The starting design was an antibody Fv modelled against the leucyl/phenylalanyl-tRNA--protein transferase (aat) of Deinococcus radiodurans, which it contacted through both variable domains. All structures and changes in binding described here were predicted by computation, and none was measured.

Target sequence: MLAHMPAARTFLQHPDPLTREIAEGYAGGSFLMDNGDGLRWYGVPGRALVPLTEDAGLHVARRMRRELKHFRPSVDLAFDEVIAGCRGHLPGSPERDGEWISDELVEIYQHLHTTGLAHSFEVWQGDELAGGVLGLALGGAFIAESKFHRLTNGSKAALIHLAEHLDRQGFALLDAQIQNPHLATLGVYEVTDKEYRRLLRRALALDVEL

Starting design: VH: QVQLQESGPGLVKPSQTLSLTCSFSGFSLSTEGVGVGWIRQPSGKGLEWLAYIYYEDDKSYNPSLKSRLTISKDTSKNQVSLKITSVTAADTAVYFCARDLEDGFRIWPEFDYWGQGTLVTVSS VL: DIQMTQSTSSLSASVGDRVTITCRASQGISNFLSWYQQKPGKAVKLLIYKASKLQSGVPSRFSGSGSGTDYTLTISSLQQEDFATYFCQQYYIWPYTFGQGTKLEIK

Backbone model:
Amino acid sequence: MLAHMPAARTFLQHPDPLTREIAEGYAGGSFLMDNGDGLRWYGVPGRALVPLTEDAGLHVARRMRRELKHFRPSVDLAFDEVIAGCRGHLPGSPERDGEWISDELVEIYQHLHTTGLAHSFEVWQGDELAGGVLGLALGGAFIAESKFHRLTNGSKAALIHLAEHLDRQGFALLDAQIQNPHLATLGVYEVTDKEYRRLLRRALALDVEL
Amino acid sequence: QVQLQESGPGLVKPSQTLSLTCSFSGFSLSTEGVGVGWIRQPSGKGLEWLAYIYYEDDKSYNPSLKSRLTISKDTSKNQVSLKITSVTAADTAVYFCARDLEDGFRIWPEFDYWGQGTLVTVSS
Amino acid sequence: DIQMTQSTSSLSASVGDRVTITCRASQGISNFLSWYQQKPGKAVKLLIYKASKLQSGVPSRFSGSGSGTDYTLTISSLQQEDFATYFCQQYYIWPYTFGQGTKLEIK
């Protein structure tokens, strides 16, 4: 008889050493990048969080709200294509600054997908992959690693649909790590590293699924 | 191939509205993740960001100046405009526009291509 | 906000010299730092990002180093076209902020 474990504990106690190591790093408030010198753990004093709803501060312009109807969301249907899109490797993807997603990190994401830690969130127009988000689901926290578009508004639509999906599923955090002026226009806000770790611990205790 | 160029009035009297235009080529503001920002350099001071506008028409303003700033775009003309109301001598500066490429998470260099700058002097 | 300080406002050097320009942040910025080159009447150019990464098309005589709060731009053998003003910028924490600039002049 196997007792169900909360999703965060499943990964923190996972028999696969790589999955356990990555989950521990993220549970500690760090995030992983490869800036050409190999994989490194990074942290920020001000952590960027995406509000899950408009009531919580997510800004969805009226025009964007109408455009969202043209995008159909999905989970884990096109994981490898979402990674490729985040690296600028898909036809129609803009050139991207996905240089921190090295070949080694791609292999890690693919591995973490097989163990259930890494996920893709897709948006479609018809049969066309319009955009997506690559991320990690750790308890009630979704750490959004990268996003891309192939079609206009695909990246923004993916982020907004993801926030709505996470809210419906009972997630507590959508984590963008690093604030920038474009994310700020969407209502993305910062919390201190201390407050982030507090919120993260609470989110990790939730038993929710993406 | 990416080029940006500022144009402005050169001289503006105090209390008037300063209007600036950024004309660019080699990219489109209809592309997701693309934005244009305005930065100024007052004489003897460092660079100061003013405003950004992104392809979806979302805007970000420097809070210390927000009440006086309006940024807008004309995507079909490849132009971005900035207006600064009620100017004073403190608004005397070289004004730059620059491209901001942000489509994803995690940081990249904020401005990869800049214009040459245009000097604006606020004087009676 | 994170303050960026370039303590030297002007620096004199000759063609062929090795030149270093420094930039200090008011708190750690984890190598999220860019260097820009500005010449009068010319577009500003991005030289270095992530503290040490050379932008495409920038000559290899330019290099960046540093960590934490202290960062350095080095020109290994100064050329005539390198006389310019150099700015650092942090992009670790929004709002992004710039140093005041260091003007590199002919001795």

Binder residues carry H: for the heavy chain or L: for the light chain, and target residues have no prefix. Numbering is sequential along each chain and follows no antibody scheme.

In CDR-H3, H:Phe105 lay among Ala144, Leu159, Ala176 and Leu183, while H:Arg106 formed a salt bridge with Glu145. CDR-H2 covered Lys156, Pro181, His182 and Thr185, and H:Glu32 of CDR-H1 hydrogen-bonded to the backbone from Asn153 to Lys156. CDR-L3 met the loops around Pro45 and Asn180.

The swap H:D103M, in CDR-H3, left predicted binding about the same. The aspartate had formed a salt bridge with Lys147 and hydrogen bonds with His149 and Ser155, whereas methionine rested against Arg96 and Asp97. H:Glu102 took over the pairing with Lys147, which may have offset the loss. The starting design remained the baseline.

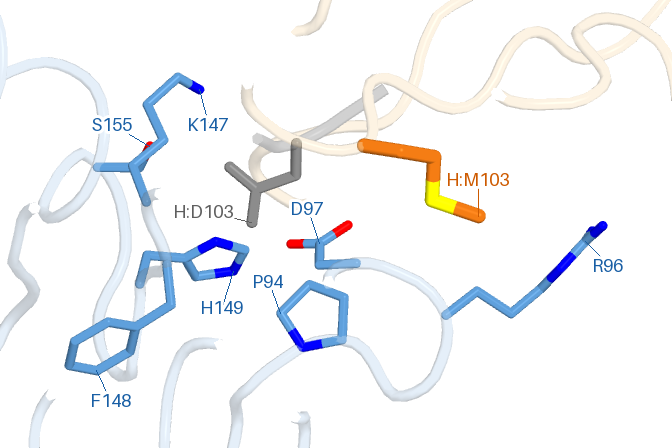
H:D103M is shown with the old side chain in gray, the new one in orange and target residues, including Arg96, Asp97 and Lys147, in blue. In every panel, a dashed line is a polar contact in that particular model; the text follows the consensus of the predictions, so the two can differ.

H:D103E was predicted to stabilize the complex and became the baseline. Glutamate gave up the Lys147 salt bridge but kept the hydrogen bonds to His149 and Ser155, added one to the His149 backbone and packed against Pro94 and Phe148. Its extra reach, with a carboxylate that methionine lacked, probably outweighed an approach to the like-charged Asp97.

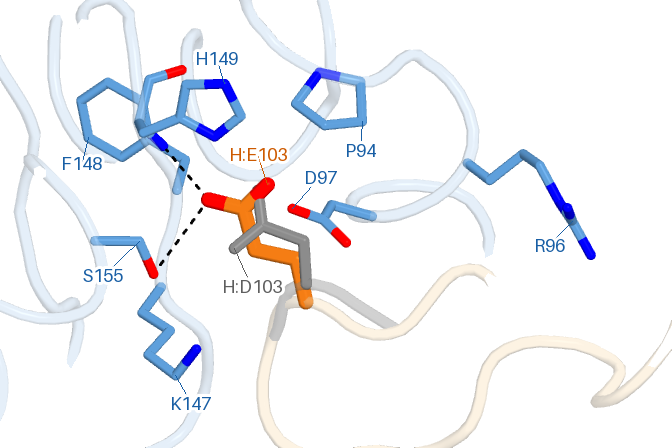
H:D103E is shown with Pro94, Asp97, Phe148, His149 and Ser155.

In CDR-H2, H:D58S made no appreciable difference to predicted binding and was not kept. Serine lost the aspartate's salt bridge with Lys156 but stayed against Thr185 and hydrogen-bonded to it, apparently an even exchange.

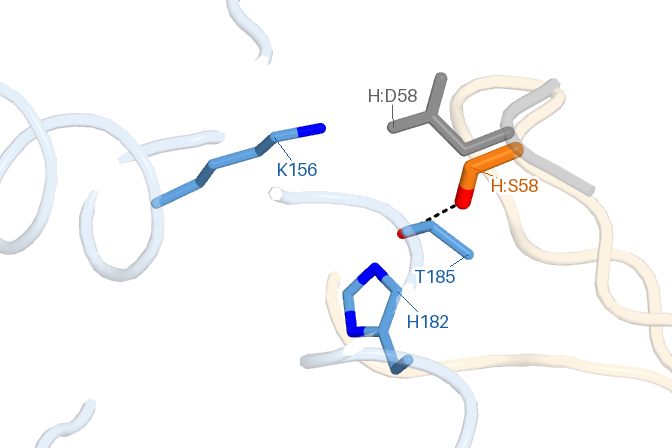
H:D58S is shown with Lys156, His182 and Thr185.

With H:G104D, in CDR-H3, predicted binding was stronger. Glycine had only grazed Asp97, Ser146 and Lys147. Aspartate formed a salt bridge with Arg96 and hydrogen bonds with Trp100, Ser146 and the Lys147 backbone, suggesting that a short carboxylate suited this cluster of donors. The swap was carried forward alongside H:D103E.

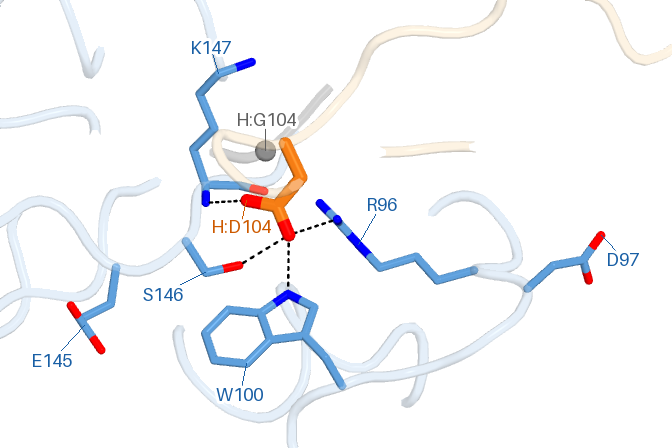
H:G104D is shown among Arg96, Trp100, Ser146 and Lys147.

The CDR-H2 variant H:Y54F was predicted to bind about as well as the baseline, which stayed unchanged. Removing the hydroxyl cost a hydrogen bond to the His182 backbone, but the ring still lay against Pro181, His182 and Thr185. The hydroxyl therefore seemed to contribute little.

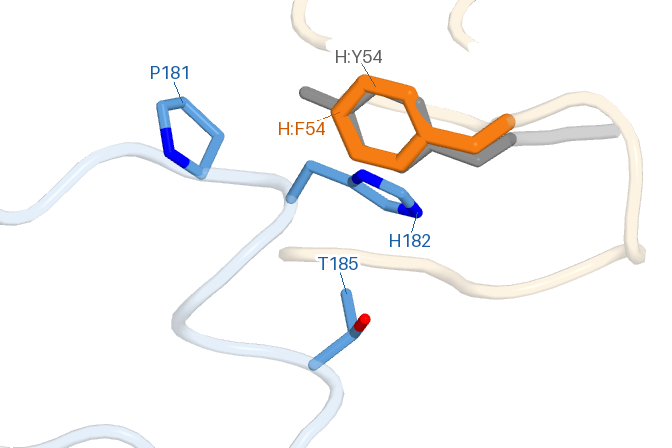
H:Y54F is shown beside Pro181, His182 and Thr185.

L:I93P, in CDR-L3, was also neutral for predicted binding and was set aside. Isoleucine had rested on Pro45, while proline lost that contact and only brushed Glu190. Either the isoleucine's packing was worth little, or shifts elsewhere in the interface made up for it.

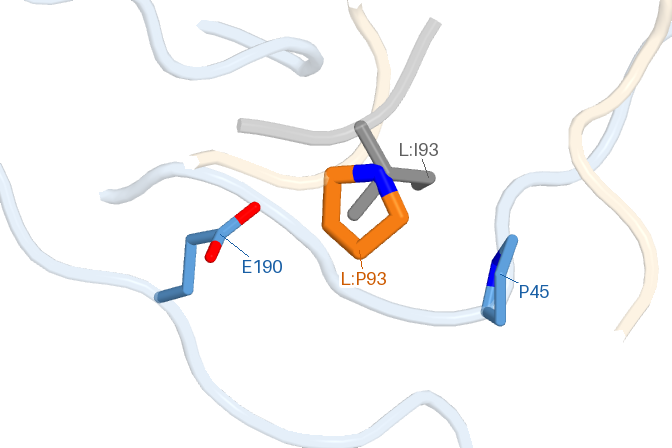
L:I93P is shown with Pro45 and Glu190.

At the same position, L:I93K strengthened predicted binding and joined the baseline. Lysine preserved the contact with Pro45 and added a salt bridge with Glu190, and nearby L:Phe32 gained contact with Tyr42. A long aliphatic chain ending in a positive charge could plausibly serve both the nonpolar and the acidic neighbor, as neither isoleucine nor proline could.

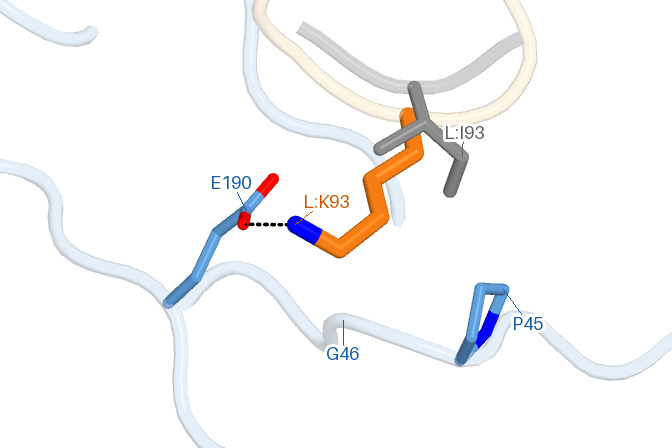
L:I93K is shown with Pro45, Gly46 and Glu190.

H:Y54S was predicted to destabilize the complex severely and was rejected. Tyrosine had packed against Pro181 and His182 and bonded to the His182 backbone, but serine made no lasting contact with the target. The neighboring H:Tyr55 and H:Glu56 lost contacts with His182 as well. Since phenylalanine had been tolerated, the missing ring was the likely cause.

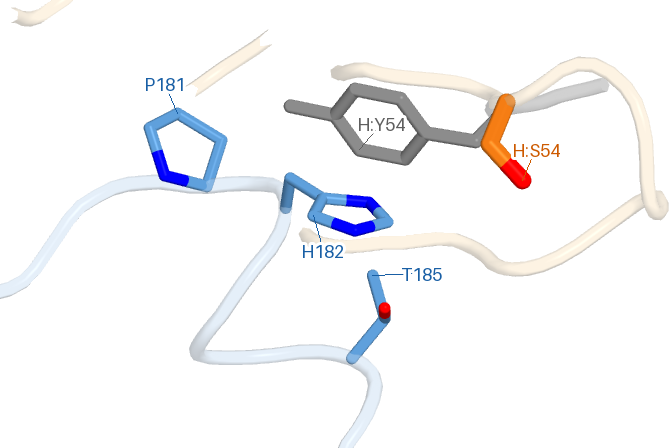
H:Y54S is shown beside Pro181, His182 and Thr185.

With H:Y54H, predicted binding was again much weaker, so tyrosine stayed. Histidine touched His182 and hydrogen-bonded to it but no longer covered Pro181, and the salt bridge from H:Glu56 to Lys156 disappeared. A smaller, more polar ring appeared unable to replace a six-membered one against the proline.

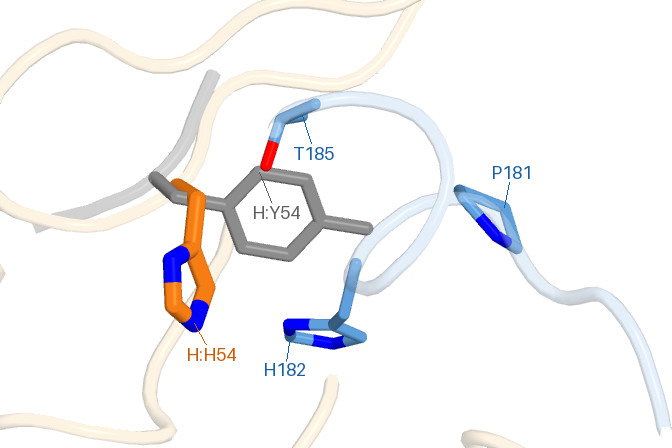
H:Y54H is shown beside Pro181, His182 and Thr185.

H:D58S was tried again on the baseline that now included H:G104D and L:I93K, and predicted binding was once more essentially unchanged. As before, the Lys156 salt bridge gave way to a hydrogen bond with Thr185. That bridge may have been dispensable because H:Glu56 also paired with Lys156. The swap was not retained.

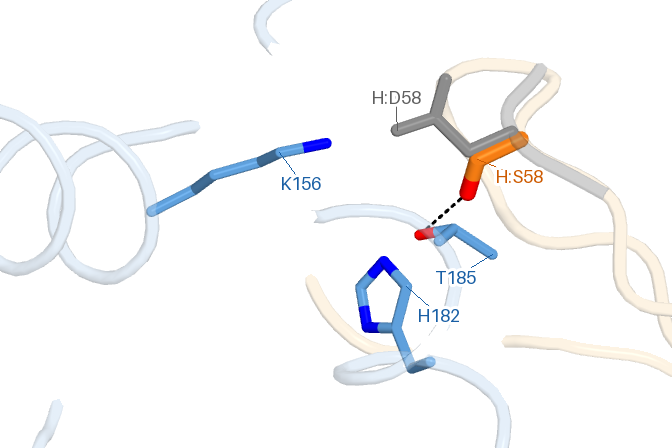
H:D58S is shown in this later background with Lys156, His182 and Thr185.

The variant H:D58E gave slightly stronger predicted binding and became the baseline. Like serine, glutamate lost the Lys156 salt bridge and remained against Thr185, but it also reached the target's His59 with a hydrogen bond. That added reach could account for the small gain.

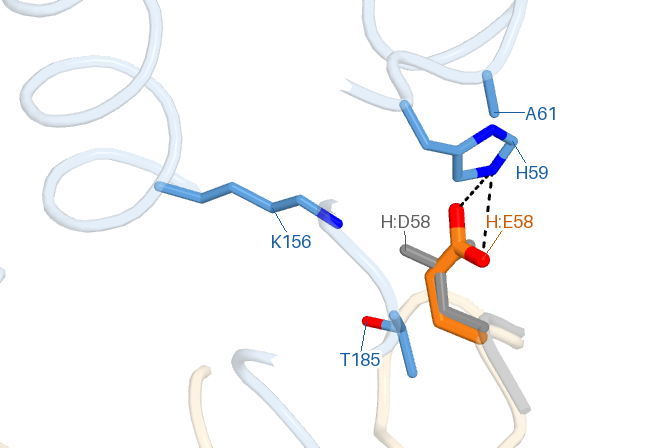
H:D58E is shown with His59, Ala61, Lys156 and Thr185.

Also in CDR-H2, H:Y52V was predicted to destabilize the complex and was dropped. The tyrosine had lain against Pro181, which valine scarcely reached, and CDR-L3 lost packing between L:Lys93 and Pro45 and between L:Trp94 and Gln179. Valine was probably too short to cover the proline, despite being hydrophobic.

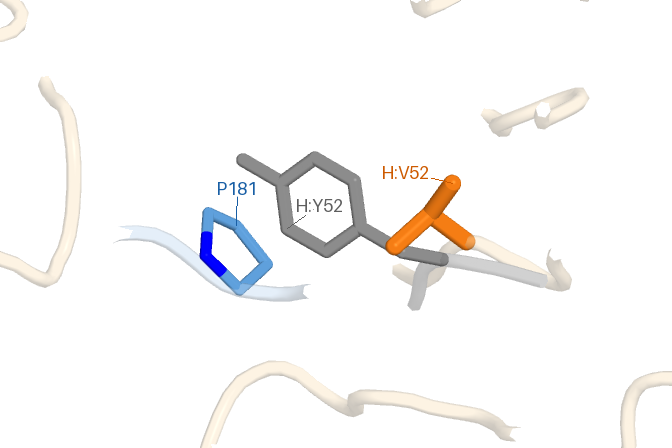
H:Y52V is shown next to Pro181.

In CDR-H1, H:G33L weakened predicted binding greatly, and glycine was kept. Glycine had made only marginal contact with His182, whereas leucine packed against Arg96 and His149, so the direct contacts did not explain the result. However, H:Glu32 lost its hydrogen bond to the Lys156 backbone, and H:Tyr54 lost its bond to the His182 backbone. The added bulk may have displaced the surrounding loops.

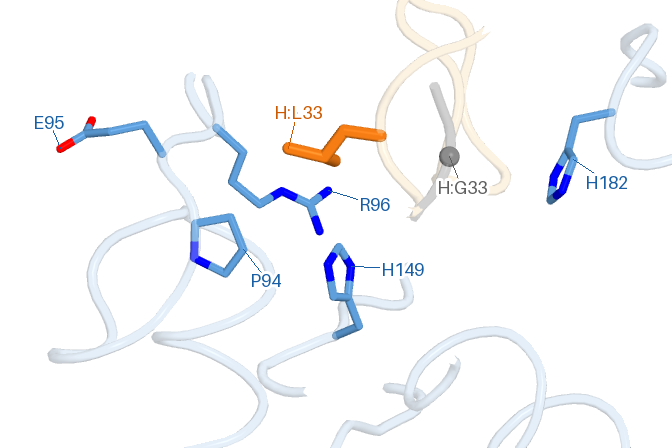
H:G33L is shown with Arg96, His149 and His182.

The CDR-H3 swap H:F105Y led to weaker predicted binding and was not adopted. Tyrosine kept the phenylalanine's contacts with Ala144, Ser146, Lys147, Leu159, Ala176 and Leu183 and also touched Glu145, but it formed no hydrogen bond with the target. Burying an unpartnered hydroxyl in this largely nonpolar pocket was the probable cost.

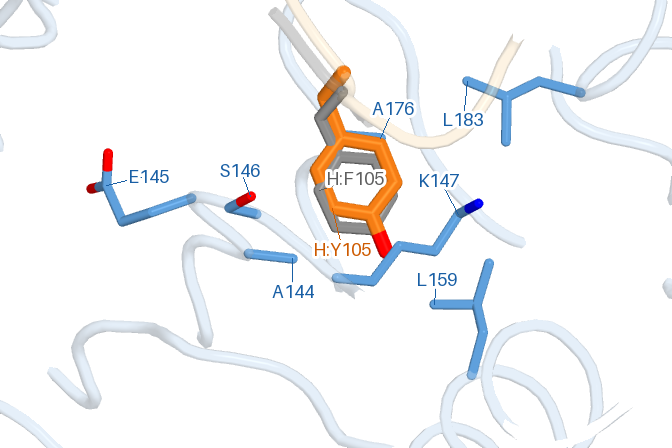
H:F105Y is shown among Ala144, Leu159, Ala176 and Leu183.

The best design of the series combined H:D58E, H:D103E, H:G104D and L:I93K. Its predicted binding was far stronger than that of the starting design, and its interface was modelled with confidence.

Final design: VH: QVQLQESGPGLVKPSQTLSLTCSFSGFSLSTEGVGVGWIRQPSGKGLEWLAYIYYEDEKSYNPSLKSRLTISKDTSKNQVSLKITSVTAADTAVYFCARDLEEDFRIWPEFDYWGQGTLVTVSS VL: DIQMTQSTSSLSASVGDRVTITCRASQGISNFLSWYQQKPGKAVKLLIYKASKLQSGVPSRFSGSGSGTDYTLTISSLQQEDFATYFCQQYYKWPYTFGQGTKLEIK

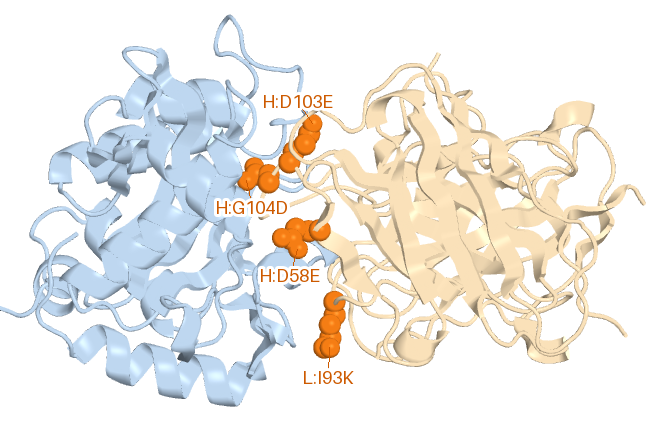
The whole final complex is shown with the target in pale blue, the binder in pale orange and the side chains that differ from the start as orange spheres.

Against this target, the predictions favored aromatic packing at two sites. One was the pocket lined by Ala144, Leu159, Ala176 and Leu183, which suited H:Phe105. The other was the surface of Pro181 and His182, which called for large rings at H:Tyr52 and H:Tyr54, with phenylalanine serving about as well at the latter.

Around these sites, the predictions favored charged side chains of a length matched to their partners: H:Asp104 for Arg96, Trp100 and Ser146, L:Lys93 for Glu190 and, more modestly, H:Glu58 for His59. H:Glu103 was preferred to aspartate or methionine, although in the final model it lay against Arg96 and no longer bonded to His149 or Ser155, leaving the basis of that preference less certain. H:Glu32 and H:Arg106 made extensive polar contacts in both the starting and final designs but were never varied.

The changes to avoid, by these predictions, were a small side chain in place of H:Tyr52, serine or histidine in place of H:Tyr54, a bulky residue such as leucine at H:Gly33, and a hydroxyl on the ring of H:Phe105.